Substitutions in a nanobody against a DUF1659 domain-containing protein

The target is a DUF1659 domain-containing protein from Bacillaceae.

Target sequence: MAISNPFDTNVQLVFDAGVDGEGKPVFKKRTYSNFKTDSTPDQIYQVAQALSSLNNLPLYSVQRVDKHEIVE

Starting nanobody, numbered sequentially along the chain: QVQLQESGGGLVQAGDSLRLSCAASGRTSSIYFVGWFRQAPGKEREFVAGIMLRGGTPHYADFVKGRFTISRDNVKNTVYLQMNSLKPEDTAVYYCAAYEVDPSNPDVTTFDYWGQGTQVTVSS

Structure prediction before any mutation:
């Protein structure tokens, strides 16, 4: 019976960087790789909000990427 | 499909106010961003204001200088552009445009939908 073991959690913060000269929304992305695999959505969002307060760009999206090892 | 219809244009005097509406119909639940643009005769179309429908973050061109306010009514699927202290140089056809796909996706390069436009004329 196979099981899935989480081994890496990255969090991508996407910031609203305004619009370009043609009115297209522009974004800046920051990837953080030091999250524990058992981090909760609340813990991740709290950290994301703290990180977003260090700059003047509004936080648009918080995305979580998990990697899992499939083992038997 | 999404269809956009502008309304609220007209002829006004300098210093007057107008409120433009951009009504969306069809599969509106997937709209991420609505922008207002304008095009005066002989000029290129230029950005005026836009709003992220997730979070409601507004963006304005520099020439707006606080005179215009963009807002939304999620119940009516309508985005408004309140235009105060209008000047003759604000005379243009005003268009709304929308992204149906999340514009933070780097594969998204152009607006998916455009309205037909509404004329705003400001006399001195």
């Amino acid at each position: 019976m196979a099981i899935s073991n989480p081994f890496d959690t990255n969090v991508q913060l996407v910031f609203d960087a305004g619009v370009d000269g043609e009115g297209k929304p522009v974004f800046k992305k920051r990837t953080y790789s030091n999250f524990k695999t058992d981090s909760t959505p609340d813990q991740i969002y709290q950290v994301a909000q703290a990180l977003s307060s260090l700059n003047n760009l509004p936080l648009y999206s918080v995305q979580r990427v998990d990697k899992h090892e499939i083992v038997e | 499909q999404v269809q956009l219809q502008e309304s609220g244009g007209g002829l006004v005097q300098a210093g007057d106010s107008l409120r433009l509406s951009c009504a969306a119909s069809g599969r509106t639940s997937s709209i991420y961003f609505v922008g207002w643009f304008r095009q005066a005769p002989g000029k290129e179309r230029e950005f005026v204001a836009g709003i992220m429908l997730r979070g409601g973050t507004p963006h304005y061109a520099d020439f707006v200088k606080g005179r215009f306010t963009i807002s939304r009514d999620n119940v009516k699927n309508t985005v408004y552009l309140q235009m105060n202290s209008l000047k003759p140089e604000d005379t243009a056809v005003y268009y709304c445009a929308a992204y149906e796909v999340d514009p933070s996706n780097p594969d998204v390069t152009t607006f998916d939908y455009w309205g037909q436009g509404t004329q705003v004329t400001v006399s001195s």

Every structure and outcome here comes from computation, and none has been measured at the bench.

In the first step, Phe33→Ile/Thr109→Ile appears, by prediction, to compromise binding. In the starting design, Phe33 of CDR1 lies against target Val19 and Pro25, while Thr109 of CDR3 has no stable contact. The variant cannot be placed reliably on the target. Isoleucine is hydrophobic but lacks the flat face that stacks well on a proline, which may matter here.

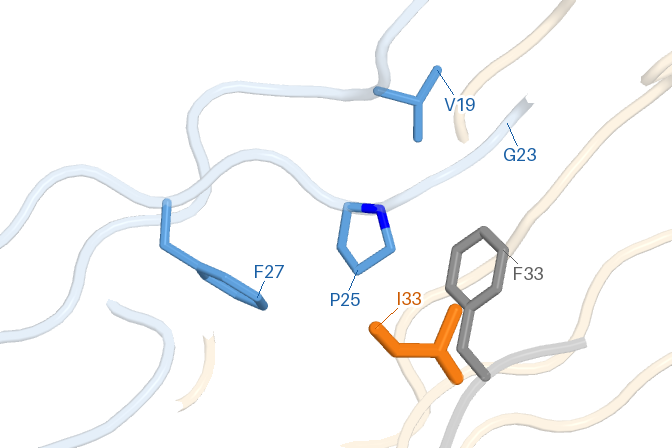
Phe33→Ile beside target Val19, Gly23, Pro25 and Phe27, with the old side chain gray, the new one orange and target residues blue. The close-ups each come from a single predicted structure, whose polar contacts are dashed; the discussion ignores those that don't recur across predictions.

For Phe33→Ser/Pro103→Asp/Phe111→Ile, the short version is likely worse binding. Pro103 in CDR3 rests on target Pro25 and Phe27, whereas Phe111 makes no lasting contact. Two nonpolar contact residues become polar together, plausibly a poor match for this hydrophobic surface, and no dependable pose emerges.

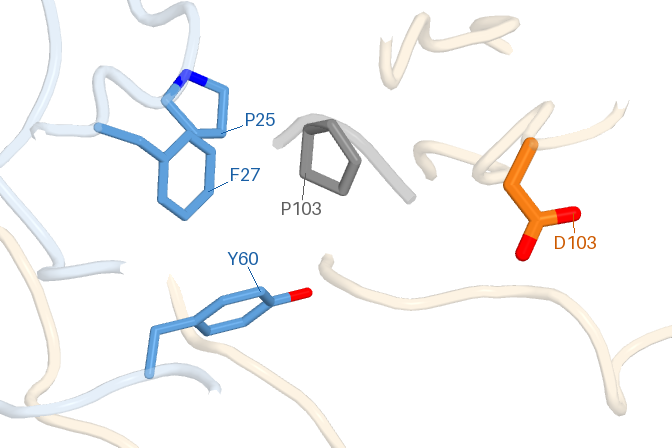
Pro103→Asp, overlaid on the parent's pose, with target Pro25, Phe27 and Tyr60.

Met52→Ser/Ser104→Leu is probably looser than the parent sequence in the prediction. Met52 of CDR2 spans target Pro25, Phe27 and Tyr60. Ser104 of CDR3 meets the same two aromatic rings and hydrogen-bonds through its backbone to target Lys29. Serine lacks methionine's reach, and leucine may crowd the CDR3 site, though the variant's placement is too uncertain to tell.

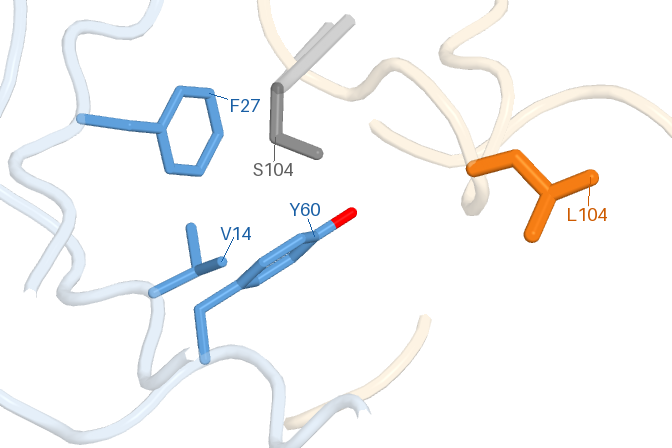
Ser104→Leu, superimposed on the parent's pose, with target Val14, Phe27 and Tyr60.

Following Phe33→Leu/Pro103→Leu/Thr109→Ser, predicted affinity decreases relative to the parent sequence. Both rings that sit on target Pro25 give way to leucine, and the modelled complex becomes ill-defined. Since both positions stay hydrophobic, shape or the loop stiffness that proline supplies may count too.

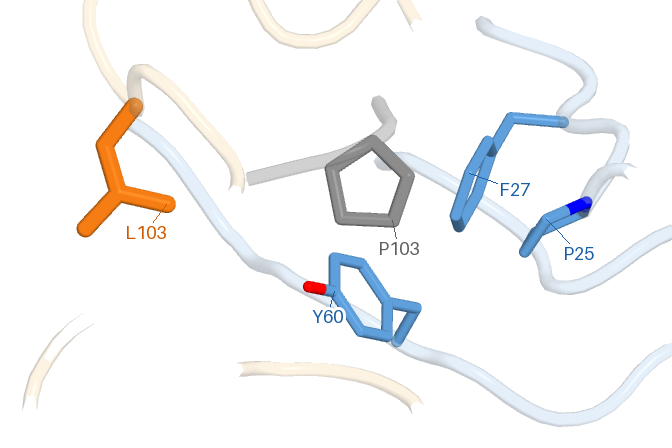
Pro103→Leu, placed on the parent's pose, with target Pro25, Phe27 and Tyr60.

The modelled interaction of the Phe33→Leu/Thr109→Ser variant loses strength against the parent sequence. The binder keeps Pro103 this time and still finds no reliable position. Because Thr109 lies outside the stable contacts, losing the Phe33 ring from target Val19 and Pro25 is the likelier cause, although an effect on CDR3 shape remains possible.

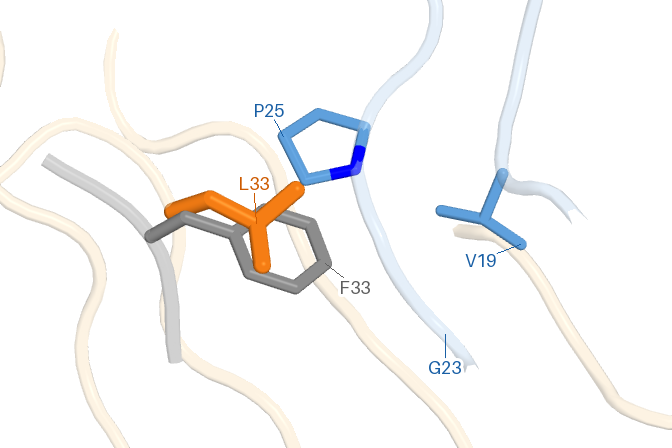
Phe33→Leu with target Val19, Gly23 and Pro25.

In terms of binding, Phe33→Pro/Tyr99→Phe/Ser104→Asp is predicted to be impaired. Tyr99 of CDR3 joins Phe33 against target Pro25, and phenylalanine there keeps the ring but drops the hydroxyl. Proline at 33 restricts the backbone, and Asp104 brings charge to a position beside target Phe27 and Tyr60. With no trustworthy pose, these effects cannot be separated.

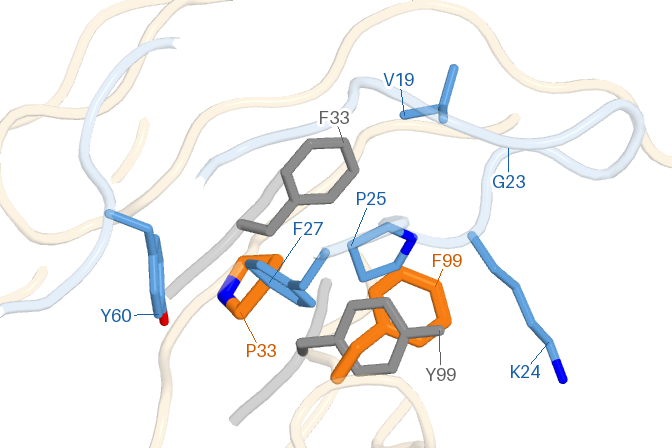
Phe33→Pro/Tyr99→Phe with target Val19, Gly23, Lys24, Pro25, Phe27 and Tyr60.

According to the prediction, His59→Leu/Asp102→Phe/Pro103→Phe compromises binding severely. His59 in CDR2 hydrogen-bonds to target Asp16 and lies over Gly18 and Val19, while Asp102 in CDR3 hydrogen-bonds to target Tyr60. Neither replacement side chain can make those bonds, and adjacent phenylalanines add considerable bulk to the loop. Either could explain why the variant has no convincing placement.

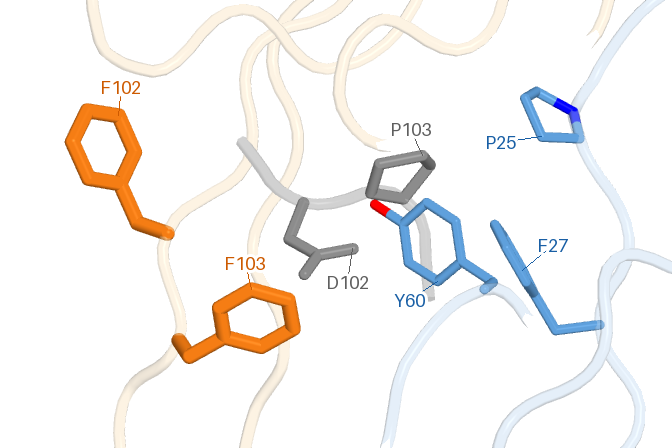
Asp102→Phe/Pro103→Phe, overlaid on the parent's pose, with target Pro25, Phe27 and Tyr60.

Tyr32→Phe/Phe33→Ala/Val108→Ile comes down to a forecast of weaker binding. Tyr32 in CDR1 only grazes target Tyr60, and Val108 in CDR3 bonds to target Lys24 through its backbone, which isoleucine could also do. The pose is unresolved, but the natural suspect is Ala33, which leaves just a methyl group to cover target Val19 and Pro25.

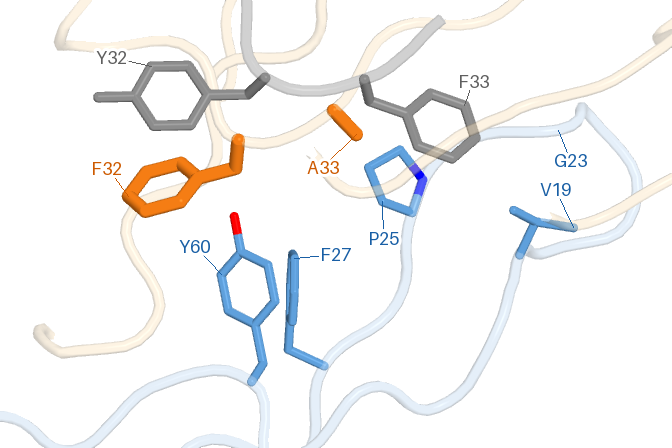
Tyr32→Phe/Phe33→Ala with target Val19, Gly23, Pro25, Phe27 and Tyr60.

Phe33→Ile/Tyr99→Arg/Pro103→Lys is probably much looser than the parent sequence, as modelled. All the original residues press on target Pro25, and the variant settles nowhere with confidence. Replacing their rings with a branched chain and two long cations presumably dismantles the nonpolar enclosure around that proline.

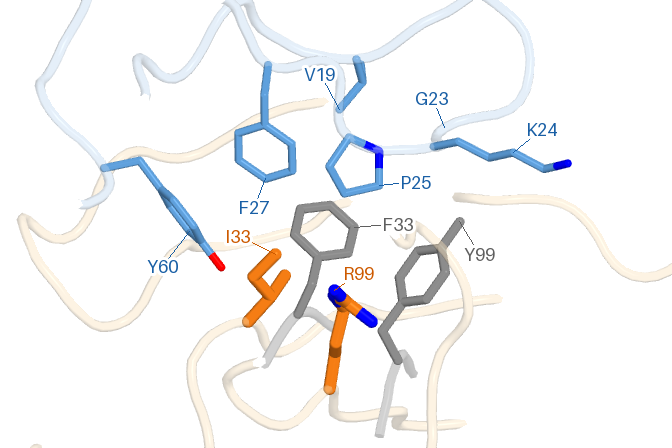
Phe33→Ile/Tyr99→Arg with target Val19, Gly23, Lys24, Pro25, Phe27 and Tyr60.

With Tyr32→Phe/Gly55→Thr, computed affinity increases over the parent sequence. Phe32 brushes target Tyr60 just as the tyrosine did. In CDR2, Gly55 had no stable contact, but Thr55 now leans on that ring, and nearby Arg54 gains a hydrogen bond to the Tyr60 backbone. Meanwhile, the binder's Asp102 lets go of target Tyr60, and its Pro103 leaves target Pro25. The firmer CDR2 hold may outweigh these losses, though neither substitution is tested alone. Both carry forward into the new parent sequence.

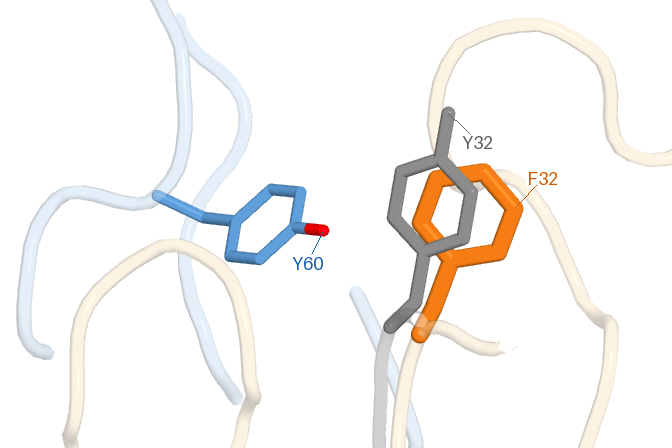
Tyr32→Phe with target Tyr60.

The interaction computed for Phe33→Gln/Ser104→Leu is weaker than that of the new parent sequence. Gln33 still reaches target Pro25 but loses Val19. Ser104, by now only skimming target Lys29 and Gln63, becomes a leucine that rests on Gln63. That added contact with a polar residue seems a poor exchange for aromatic coverage of the valine.

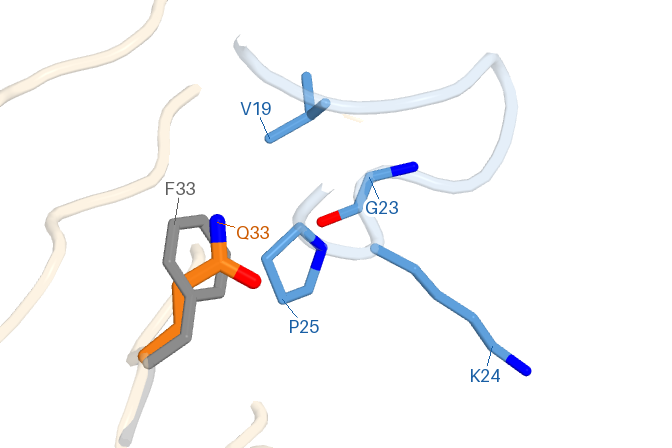
Phe33→Gln with target Val19, Gly23, Lys24 and Pro25.

Predicted binding of the Arg54→Tyr/Thr55→Val/Pro106→Gly variant is impaired. Tyr54 stays against target Tyr60 but lacks arginine's bond to its backbone. Val55, despite resembling threonine in shape, makes only glancing contact with target Leu59 and Tyr60. In CDR3, Gly106 remains marginal, as the proline was, and Val108 picks up target Pro25. A looser CDR2 grip or a floppier CDR3 could account for the decline.

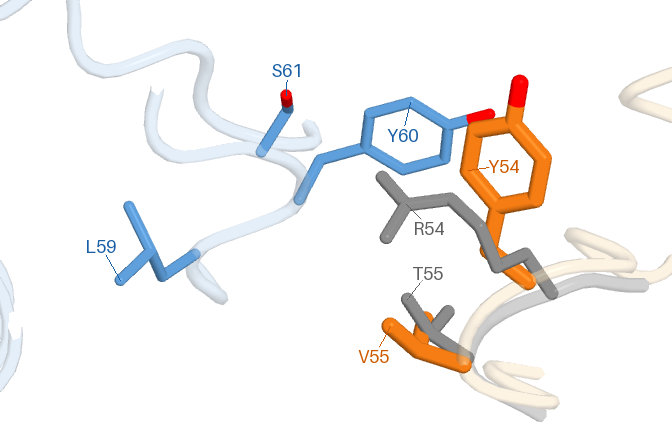
Arg54→Tyr/Thr55→Val with target Leu59, Tyr60 and Ser61.

On the computed evidence, Phe33→Tyr/Met52→Asn appears to weaken binding. Tyr33 preserves the contacts with target Val19 and Pro25. Met52, which in this parent touches target Asp16, Phe27 and Tyr60, becomes an asparagine that hydrogen-bonds to Asp16 and keeps Tyr60 but loses Phe27. The cost might lie in that lost packing or in accommodating the Tyr33 hydroxyl, and the contacts do not decide which.

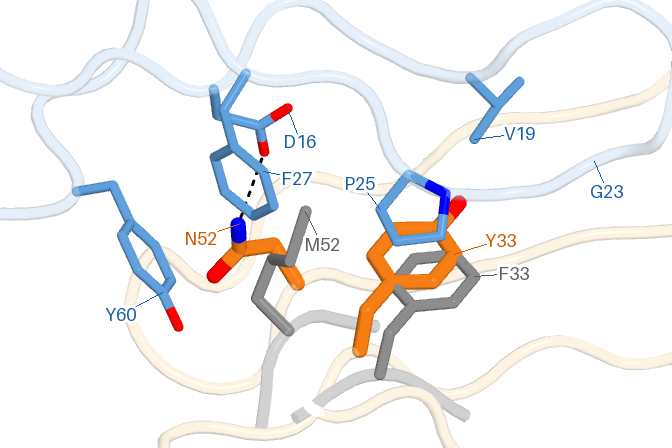
Phe33→Tyr/Met52→Asn with target Asp16, Val19, Gly23, Pro25, Phe27 and Tyr60.

In brief, Phe32→Ser/Met52→Ser is expected to bind less well. Position 32 stays on the fringe of target Tyr60, while Ser52 gives up target Asp16 and Phe27 and scarcely reaches Tyr60. Val101 of CDR3 moves against target Phe27, apparently without compensating. Serine may simply be too short to fill the space at 52.

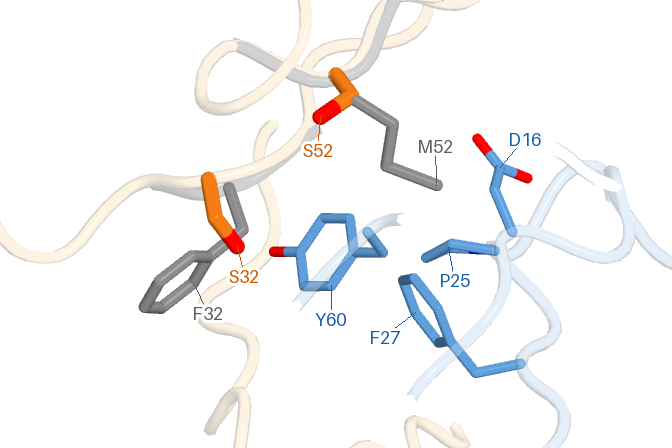
Phe32→Ser/Met52→Ser with target Asp16, Pro25, Phe27 and Tyr60.

Phe33→Arg/Pro106→Ile probably holds more loosely than the parent sequence, by the prediction. Arg33 retains target Pro25 and bonds to the Gly23 backbone, but abandons Val19. Ile106 engages target Phe27 and Tyr60, where the proline only brushed Lys29. Elsewhere, framework Phe37 loses target Gly23 and Met52 loses target Asp16, suggesting that the new contacts come at the expense of the wider fit.

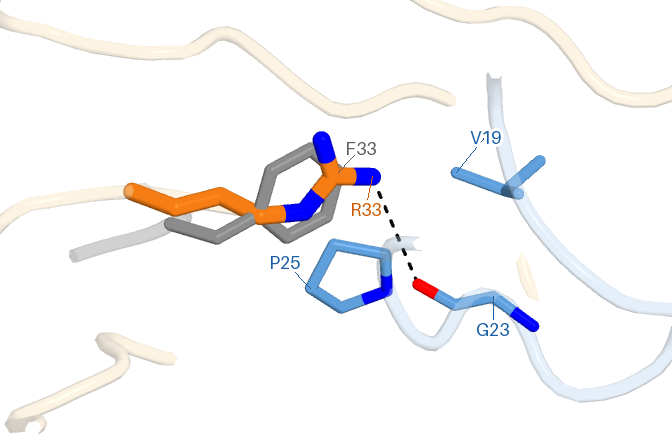
Phe33→Arg with target Val19, Gly23 and Pro25.

After Phe32→Met/Phe33→Tyr/Pro103→Leu, modelled affinity falls below that of the parent sequence. Met32 sits more fully on target Tyr60, and Tyr33 keeps its packing while adding a bond to the target Gly23 backbone. Leu103 retains target Tyr60 and makes a backbone bond to Gln63, but cedes Phe27 to the binder's Val101. These contacts look favorable overall and do not explain the result.

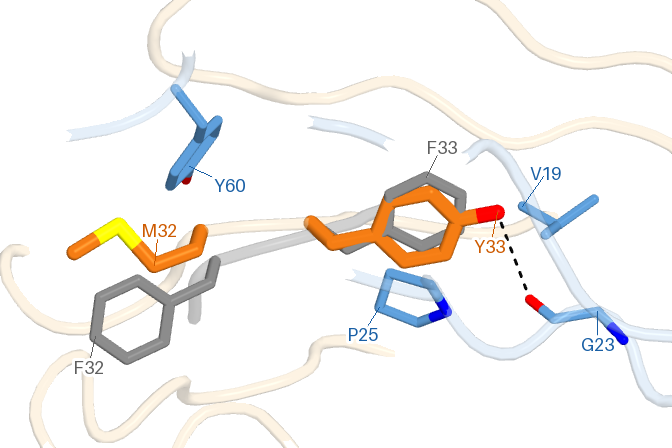
Phe32→Met/Phe33→Tyr with target Val19, Gly23, Pro25 and Tyr60.

The Phe33→Tyr/Arg54→Val/Thr55→Asp variant is predicted to lose strength against the parent sequence. No reliable complex is obtained. Valine cannot reproduce the Arg54 bond to the target Tyr60 backbone and may be short for packing on its ring. Asp55 puts a negative charge where threonine met that ring, in the neighborhood of target Asp16, so repulsion is also plausible.

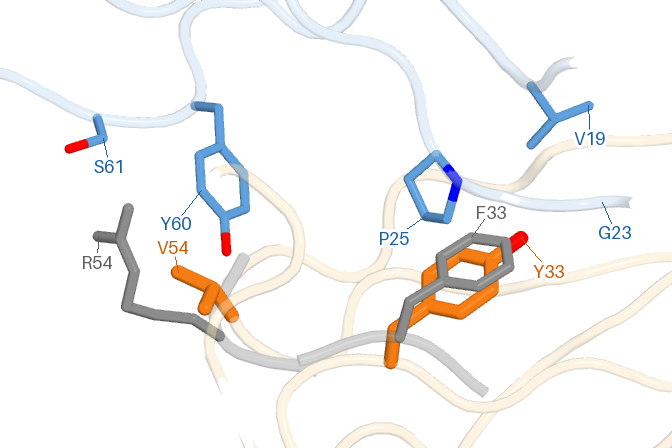
Phe33→Tyr/Arg54→Val with target Val19, Gly23, Pro25, Tyr60 and Ser61.

As for binding, the Met52→Asn/Arg54→Ile/Val101→Ser variant is predicted to be greatly improved. The nanobody shifts on the target. Asn52 lies against target Asp16 and Tyr60, releasing Phe27, and Ile54 packs on Tyr60 without arginine's backbone bond. Ser101 lightly touches target Tyr60, where valine had no stable contact. Thr55 now packs on target Asp16 and Pro58 and hydrogen-bonds to Asp16, a bond that His59 gives up.

In this arrangement, the binder's Phe32 covers target Pro25, Phe27 and Tyr60, and Asp107 in CDR3 forms a salt bridge with target Lys29. Asn52 appeared earlier in a variant predicted to be weaker, and this one improves despite losing the Arg54 bond, so the gain seems to belong to the combination and its new seating. All three substitutions pass into the parent sequence.

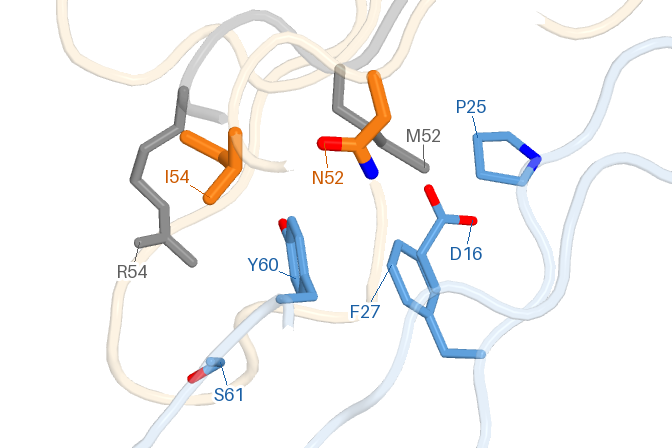
Met52→Asn/Arg54→Ile with target Asp16, Pro25, Phe27, Tyr60 and Ser61.

By the calculation, Phe32→Leu/Thr55→Glu/Asp107→Trp appears to compromise binding badly. Leucine removes the aromatic ring from target Pro25, Phe27 and Tyr60. Glutamate replaces a hydrogen-bond donor to target Asp16 with a like charge, and tryptophan cannot form the salt bridge to target Lys29. Any of these could contribute, and the variant has no well-defined pose.

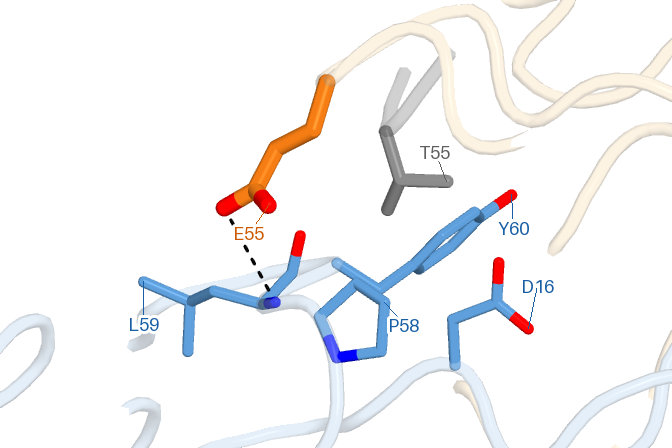
Thr55→Glu with target Asp16, Pro58, Leu59 and Tyr60.

The best design overall carries Tyr32→Phe/Met52→Asn/Arg54→Ile/Gly55→Thr/Val101→Ser. It is predicted to bind far better than the starting nanobody, with moderate confidence in the modelled interface.

Final sequence: QVQLQESGGGLVQAGDSLRLSCAASGRTSSIFFVGWFRQAPGKEREFVAGINLITGTPHYADFVKGRFTISRDNVKNTVYLQMNSLKPEDTAVYYCAAYESDPSNPDVTTFDYWGQGTQVTVSS

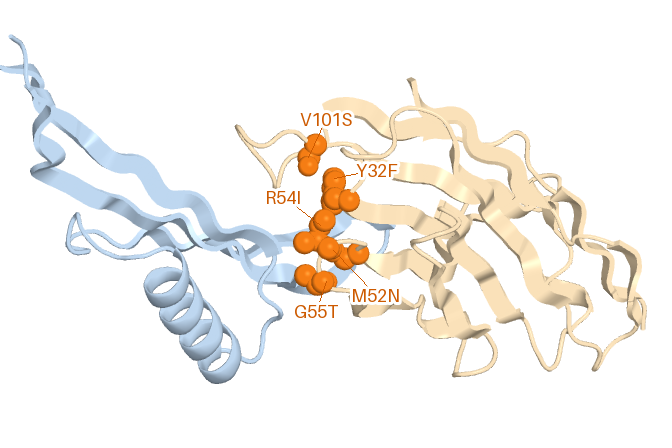
The whole final complex, with the target pale blue, the binder pale orange and side chains that differ from the start as orange spheres.

The predictions favor aromatic coverage of target Val19, Gly23, Pro25 and Phe27, supplied by the binder's Phe32, Phe33 and Tyr99 with framework Phe37 and Phe47, and supported by His59 over target Gly18 and Val19. Phe33 looks the most worth keeping: every variant replacing it fares worse, even with tyrosine, although each carries other substitutions too.

Around target Tyr60 and Asp16, the favored CDR2 combines a hydrophobic Ile54 with compact, neutral polar residues, Asn52 and Thr55, the threonine bonding to the aspartate. This set succeeds in the models alongside Ser101. In CDR3, the preferred design keeps the acidic Asp107 opposite target Lys29, along with Pro103 and Pro106, whose backbones bond to target Gln63 and Tyr60 respectively. The Tyr99 side chain packs on target Pro25, and that residue also bonds to the target Gly23 backbone.

The predictions argue against stripping rings from around target Pro25 or introducing charge there, shrinking binder position 52 to serine, and placing an acid at 55 near target Asp16. They also caution against valuing an added hydrogen bond on its own, since the fit of the loops as a whole appears to matter more.